The target was a protein identified as Toxin, with the sequence: MEIHRSARKHGVADADILHAAERYVVAYSLDDDGPPWRELRLGPGGAGNLLEIVVLLLDDGTELIIHAMRMRSQYRDLLP

The starting binder was a nanobody (VHH), numbered sequentially along its chain, with the sequence: QVQLVESGGGLVQAGGSLRLSCAASGRTRPLILMGWYRQAPGKQRELVAAILTNGGTNYGDFVKGRFTISRGNAKNTVYLQMNSLSVEDTAVYYCAASDFVVFYGGNILEDTIDYWGQGTQVTVSS

All structures described here, and every gain, loss or lack of effect, were computed rather than measured.

In the first round, the binder carrying L52Y was predicted to associate with the target about as well as the starting design, which remained the baseline. This CDR2 leucine only grazed target Y24, and the larger tyrosine did no more. Binder T53 came to rest against target L57, but with no evident benefit.

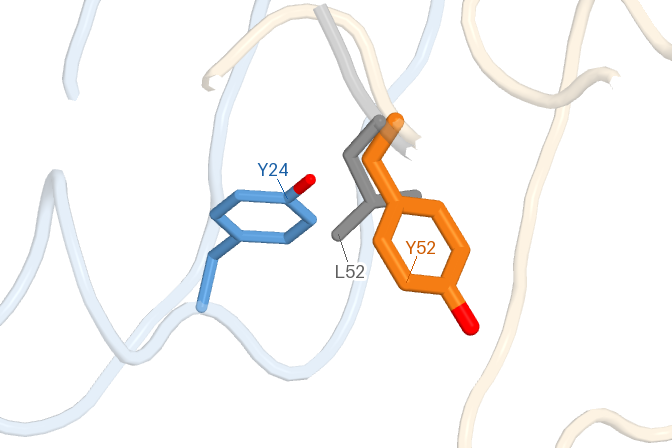
L52Y beside target Y24, with the old side chain in gray, the new one in orange and the target residue in blue. Each close-up shows one of several predicted models, with close polar atoms joined by dashes; some don't hold up in repeat predictions, and the text doesn't count them.

Given R29Y, binding was expected to diminish. In CDR1, the arginine had lain against target S29 and W37 and formed hydrogen bonds to S29 and the backbone of D31. The tyrosine variant could not be placed reliably, perhaps because a rigid ring cannot reproduce arginine's flexible reach.

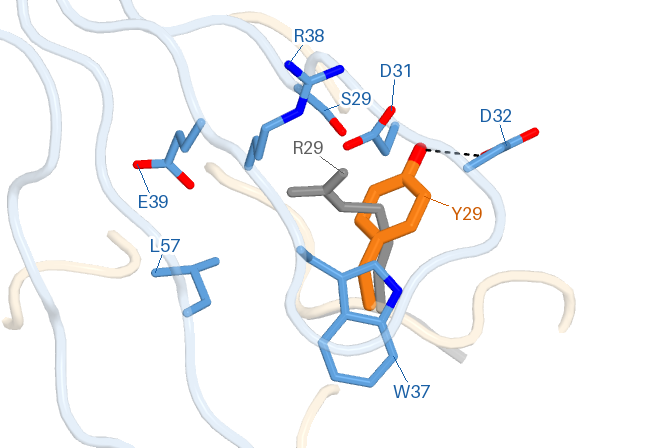
R29Y with nearby target residues, including S29, D31 and W37.

A second change at that position, R29N, also left predicted affinity below the baseline. Asparagine can form hydrogen bonds, but it is probably too short to span the target surface from W37 to the D31 backbone, and no dependable bound structure emerged.

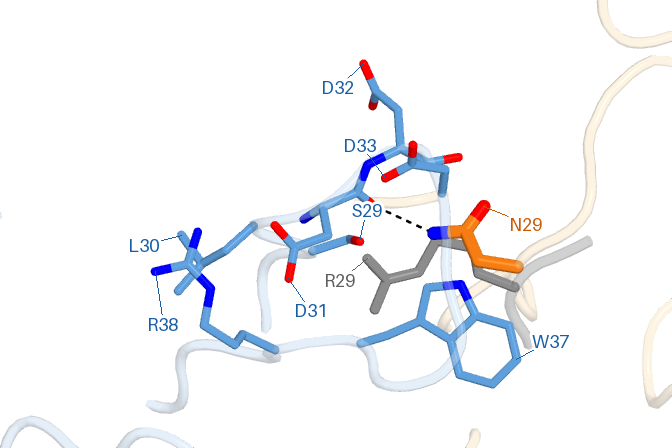
R29N shown with target S29, D31, D32 and W37.

For the binder carrying T53Y, the modelled association was disfavored relative to the baseline. The small CDR2 threonine had formed a hydrogen bond to target E39. Tyrosine holds its hydroxyl much farther from the backbone, which may have prevented that bond, although the variant's placement was too uncertain to tell.

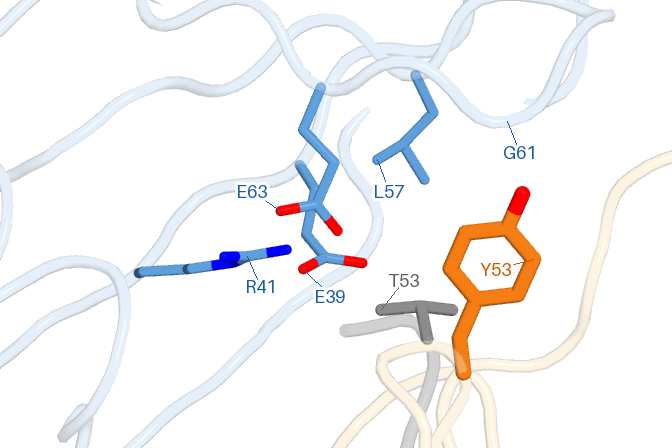
T53Y among target E39, R41, L57 and E63.

With F103G, the model anticipated weaker binding. This CDR3 phenylalanine had covered target Y24 and V25 while its backbone hydrogen-bonded to that of V25. The glycine variant had no well-defined position on the target. Removing the ring plausibly cost both nonpolar contact and the stiffness that held the backbone against the target strand.

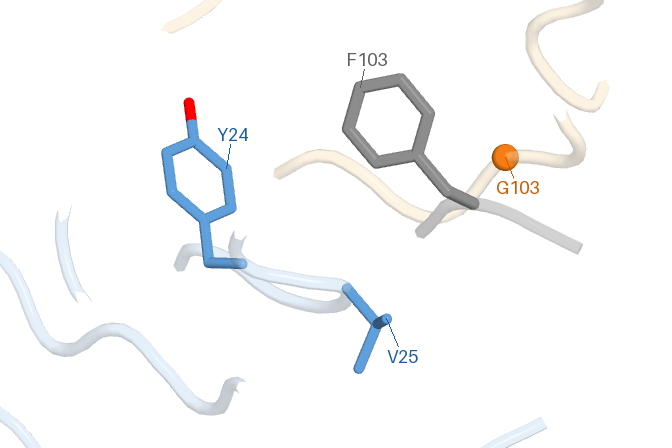
F103G laid onto the earlier design's pose, beside target Y24 and V25.

Predicted affinity fell below the baseline with P30L. The CDR1 proline had sat against target W37, and the leucine variant gave no trustworthy arrangement. Proline both restrains a loop and fits well against aromatic rings, so the loss of either property could account for the result.

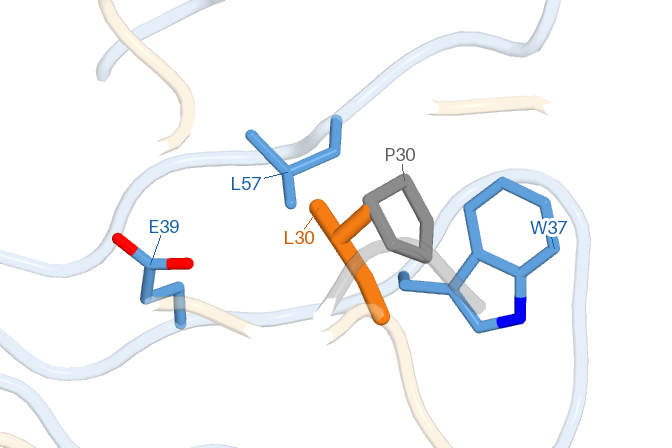
P30L superimposed on the earlier design's pose, with target W37, E39 and L57.

When the binder carried T53W, its computed association was less favorable than that of the baseline. Tryptophan removed the hydroxyl that had bonded to target E39 and added considerable bulk. Its contacts could not be established, but together with the tyrosine result it suggested that large aromatics suit this site poorly.

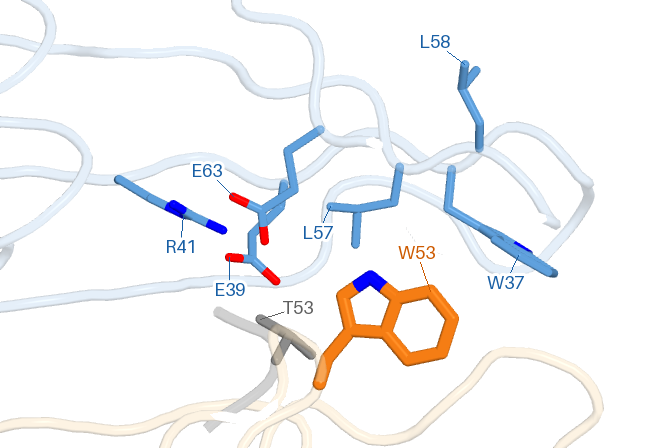
T53W amid target W37, E39, R41, L57 and E63.

Given V101M, expected binding was essentially unaltered, and the change was not kept. The CDR3 valine had touched target A27 and shared a backbone hydrogen bond with it. Methionine preserved the bond but lay along target Y24, V25 and V26 instead. Binder L52 and N54 also settled against Y24, and N54 bonded to the backbone of target E22. A broader contact surface therefore did not in itself make a better design.

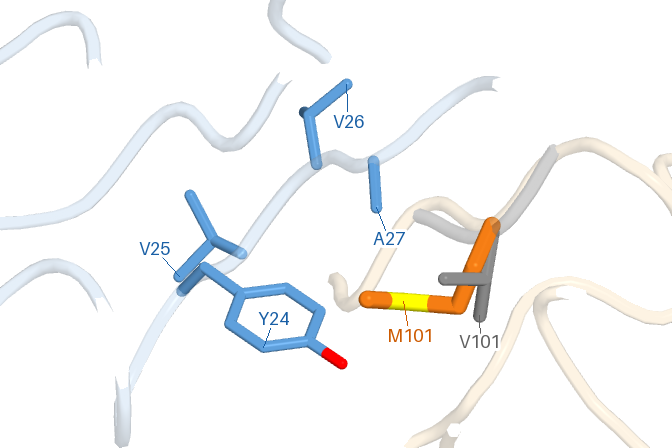
V101M alongside target Y24, V25, V26 and A27.

The change N54F lowered predicted affinity relative to the baseline. This CDR2 asparagine had made only glancing contact with a largely polar target patch that included E22, R41 and E63. The variant could not be positioned with confidence, and a large hydrophobic ring may have been ill suited to those charged neighbors.

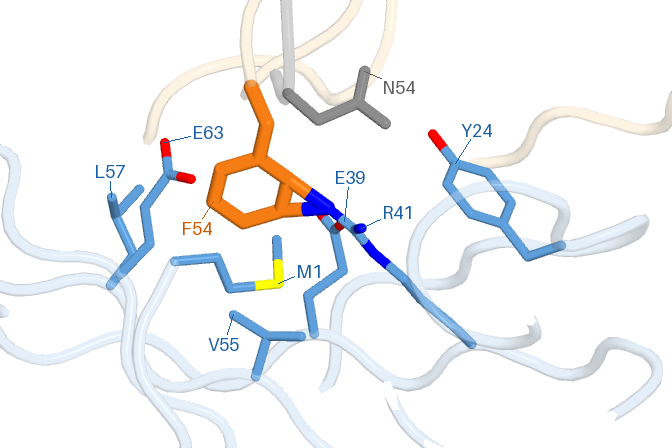
N54F with target Y24, E39, R41, L57 and E63.

For the binder bearing L52K, association was predicted to be less favorable than for the baseline. The leucine had merely brushed target Y24, so lost contact explains little, and the lysine variant's binding mode was unresolved. Since tyrosine had been tolerated here, the added charge may have been the difficulty.

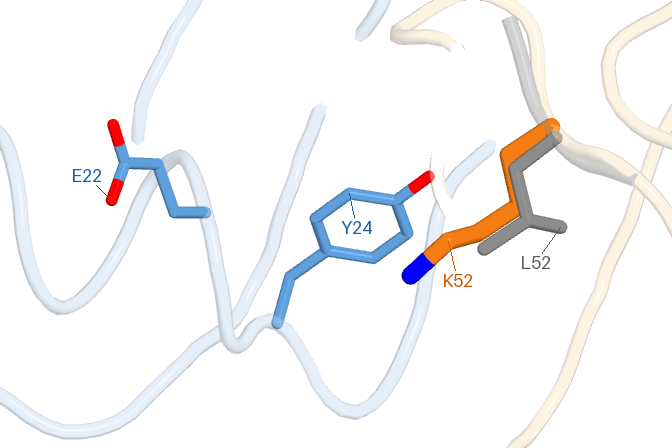
L52K near target E22 and Y24.

With T53V, binding was expected to weaken. Valine is close to threonine in size and shape but has a methyl in place of the hydroxyl that bonded to target E39. Although no reliable structure resulted, the comparison implied that the hydroxyl itself mattered, and that small size alone was not enough.

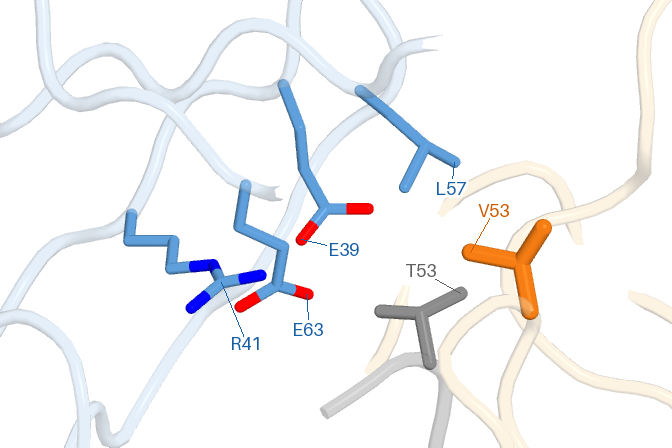
T53V shown with target E39, R41, L57 and E63.

Computed affinity was diminished by R29S, and the starting design remained the baseline. Serine is polar but offers little to replace arginine's contacts with target S29, W37 and D31, and the variant's placement was uncertain. All three replacements at this position were consistent with a need for arginine's length, its positive charge or both.

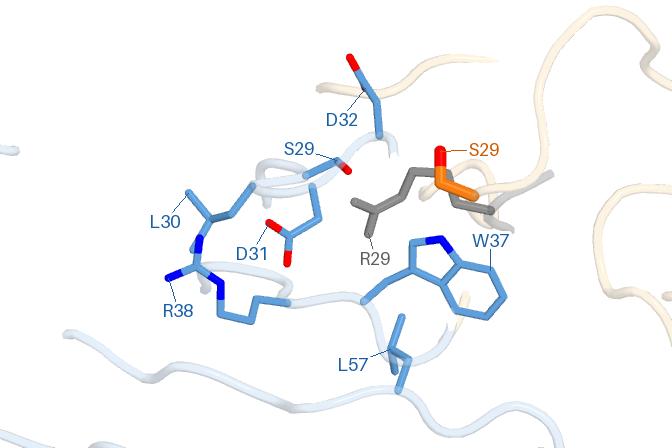
R29S in the vicinity of target S29, D31, D32 and W37.

For the binder carrying F100I, predicted association was strongly favored, and this variant became the baseline. The CDR3 phenylalanine had contacted target V26, Y28 and L78, whereas isoleucine kept only the strand residues V26 and Y28. Elsewhere, binder T53 gained contact with target L57, and binder R27 lost its salt bridge to target D32. The contacts alone do not explain so large a gain. One possibility is that the compact, beta-branched isoleucine, which favors an extended backbone, seated CDR3 better along the target strand.

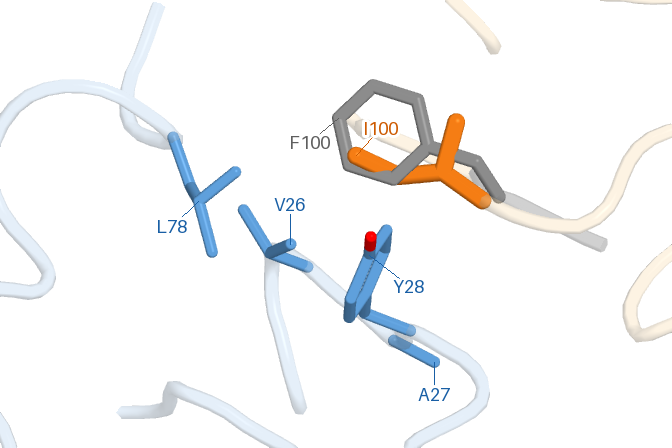
F100I with target V26, A27, Y28 and L78.

Given V101Y on this new background, the model anticipated poorer binding. Tyrosine retained valine's contact and backbone bond with target A27 and spread over Y24, V25 and V26, while binder L52 and N54 met target Y24. However, the backbone bond between binder D99 and target S29 disappeared, as did the contacts of binder I100 with target V26 and binder T53 with target L57. The ring appeared to gain its surface by disturbing the neighboring strand pairing, which the more flexible methionine had left intact.

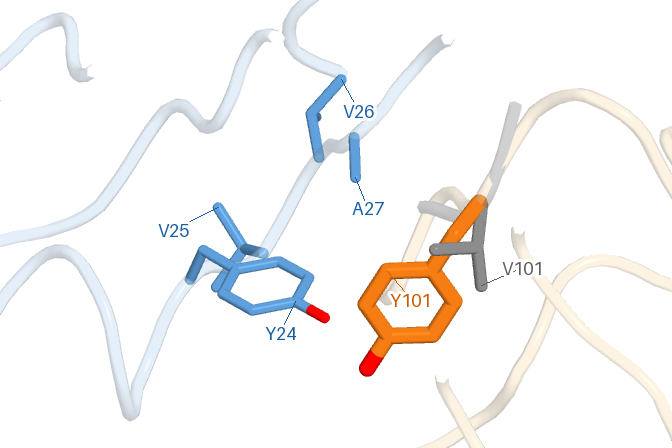
V101Y alongside target Y24, V25, V26 and A27.

Predicted affinity improved over the baseline with I32V, which was carried forward alongside F100I. The CDR1 isoleucine had touched target A27, Y28, S29 and E39. Valine, shorter by one carbon, kept all of these except E39. Withdrawing a nonpolar group from that carboxylate, the hydrogen-bond partner of binder T53, may have relieved crowding or left the charge better solvated.

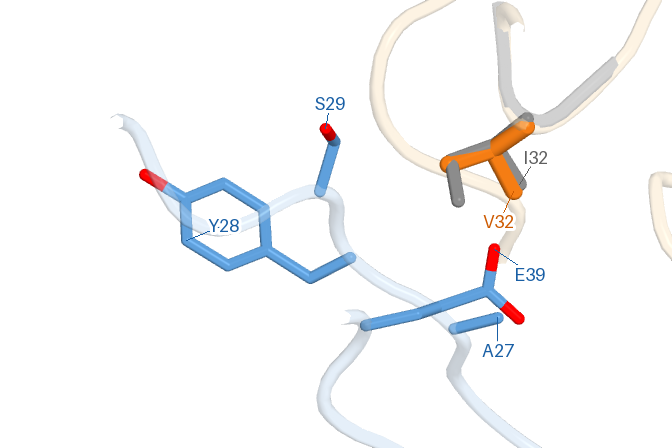
I32V beside target A27, Y28, S29 and E39.

For the binder carrying V32Y, modelled association was strongly disfavored relative to the baseline, so valine was retained. It had fitted against target A27, Y28 and S29, whereas the tyrosine variant yielded no credible complex. The order of preference, valine over isoleucine and far over tyrosine, pointed to a tightly limited space.

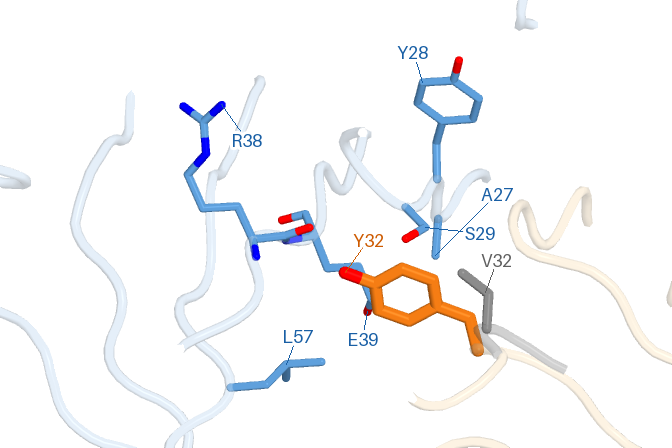
V32Y laid onto the earlier design's pose, with target A27, Y28, S29 and E39.

Given D111S, binding was expected to improve, and the change was kept. Neither aspartate nor serine at this CDR3 position made persistent contact with the target, so the contacts do not explain the gain. Removing a negative charge might have eased the approach to an acidic target or altered the loop's preferred shape.

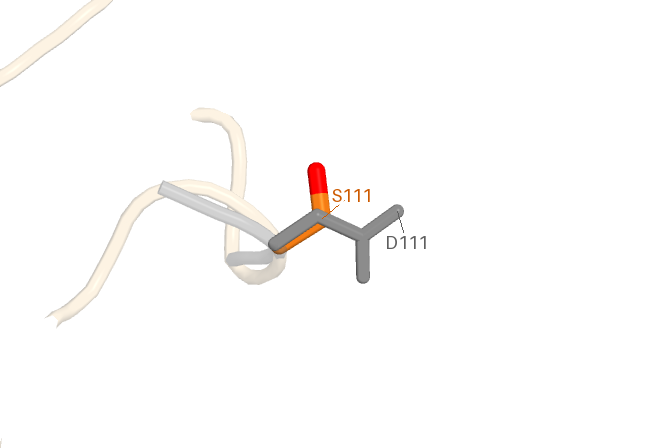
D111S, with no target residue close enough to be drawn.

The best design overall combined F100I, I32V and D111S. It had a confidently modelled interface and was predicted to bind far better than the starting nanobody.

Its sequence was: QVQLVESGGGLVQAGGSLRLSCAASGRTRPLVLMGWYRQAPGKQRELVAAILTNGGTNYGDFVKGRFTISRGNAKNTVYLQMNSLSVEDTAVYYCAASDIVVFYGGNILESTIDYWGQGTQVTVSS

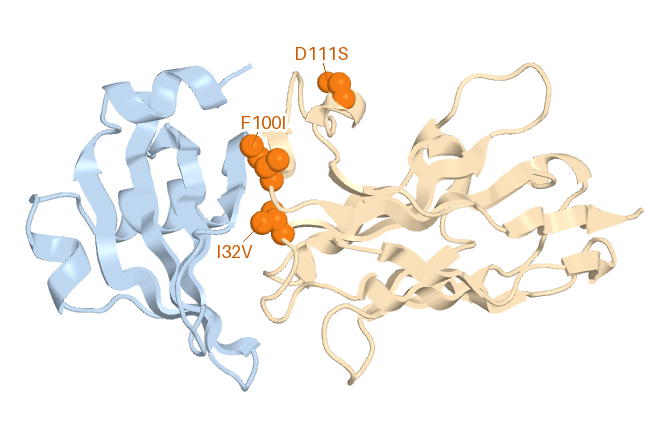
The whole final complex, with the target in pale blue, the binder in pale orange and the side chains that differ from the start as orange spheres.

Taken together, the predictions favored a binder whose CDR3 pairs with the target strand from V25 to S29. Backbone hydrogen bonds joined binder D99, V101 and F103 to target S29, A27 and V25, respectively, and nonpolar side chains flanked that pairing. Isoleucine was much preferred to phenylalanine at binder position 100, against target V26 and Y28. Valine sufficed at 101, and phenylalanine was preferred to glycine at 103, over target Y24 and V25. Binder V102 and Y104 extended the interface to target P80, although neither was varied.

Around this core, the predictions favored keeping binder R29 and P30 against target W37, a small hydrophobic residue at position 32, and threonine at 53 to offer a hydroxyl to target E39. Leucine or tyrosine served at binder position 52, and serine was preferred to aspartate at 111, away from direct contact. The binder changes to avoid were large aromatics at 32, 53, 54 and 101, lysine at 52, and loss of the arginine at 29, the proline at 30, the hydroxyl at 53 or the side chain at 103. In these models, a close fit that preserved the strand pairing appeared to count for more than added contact surface.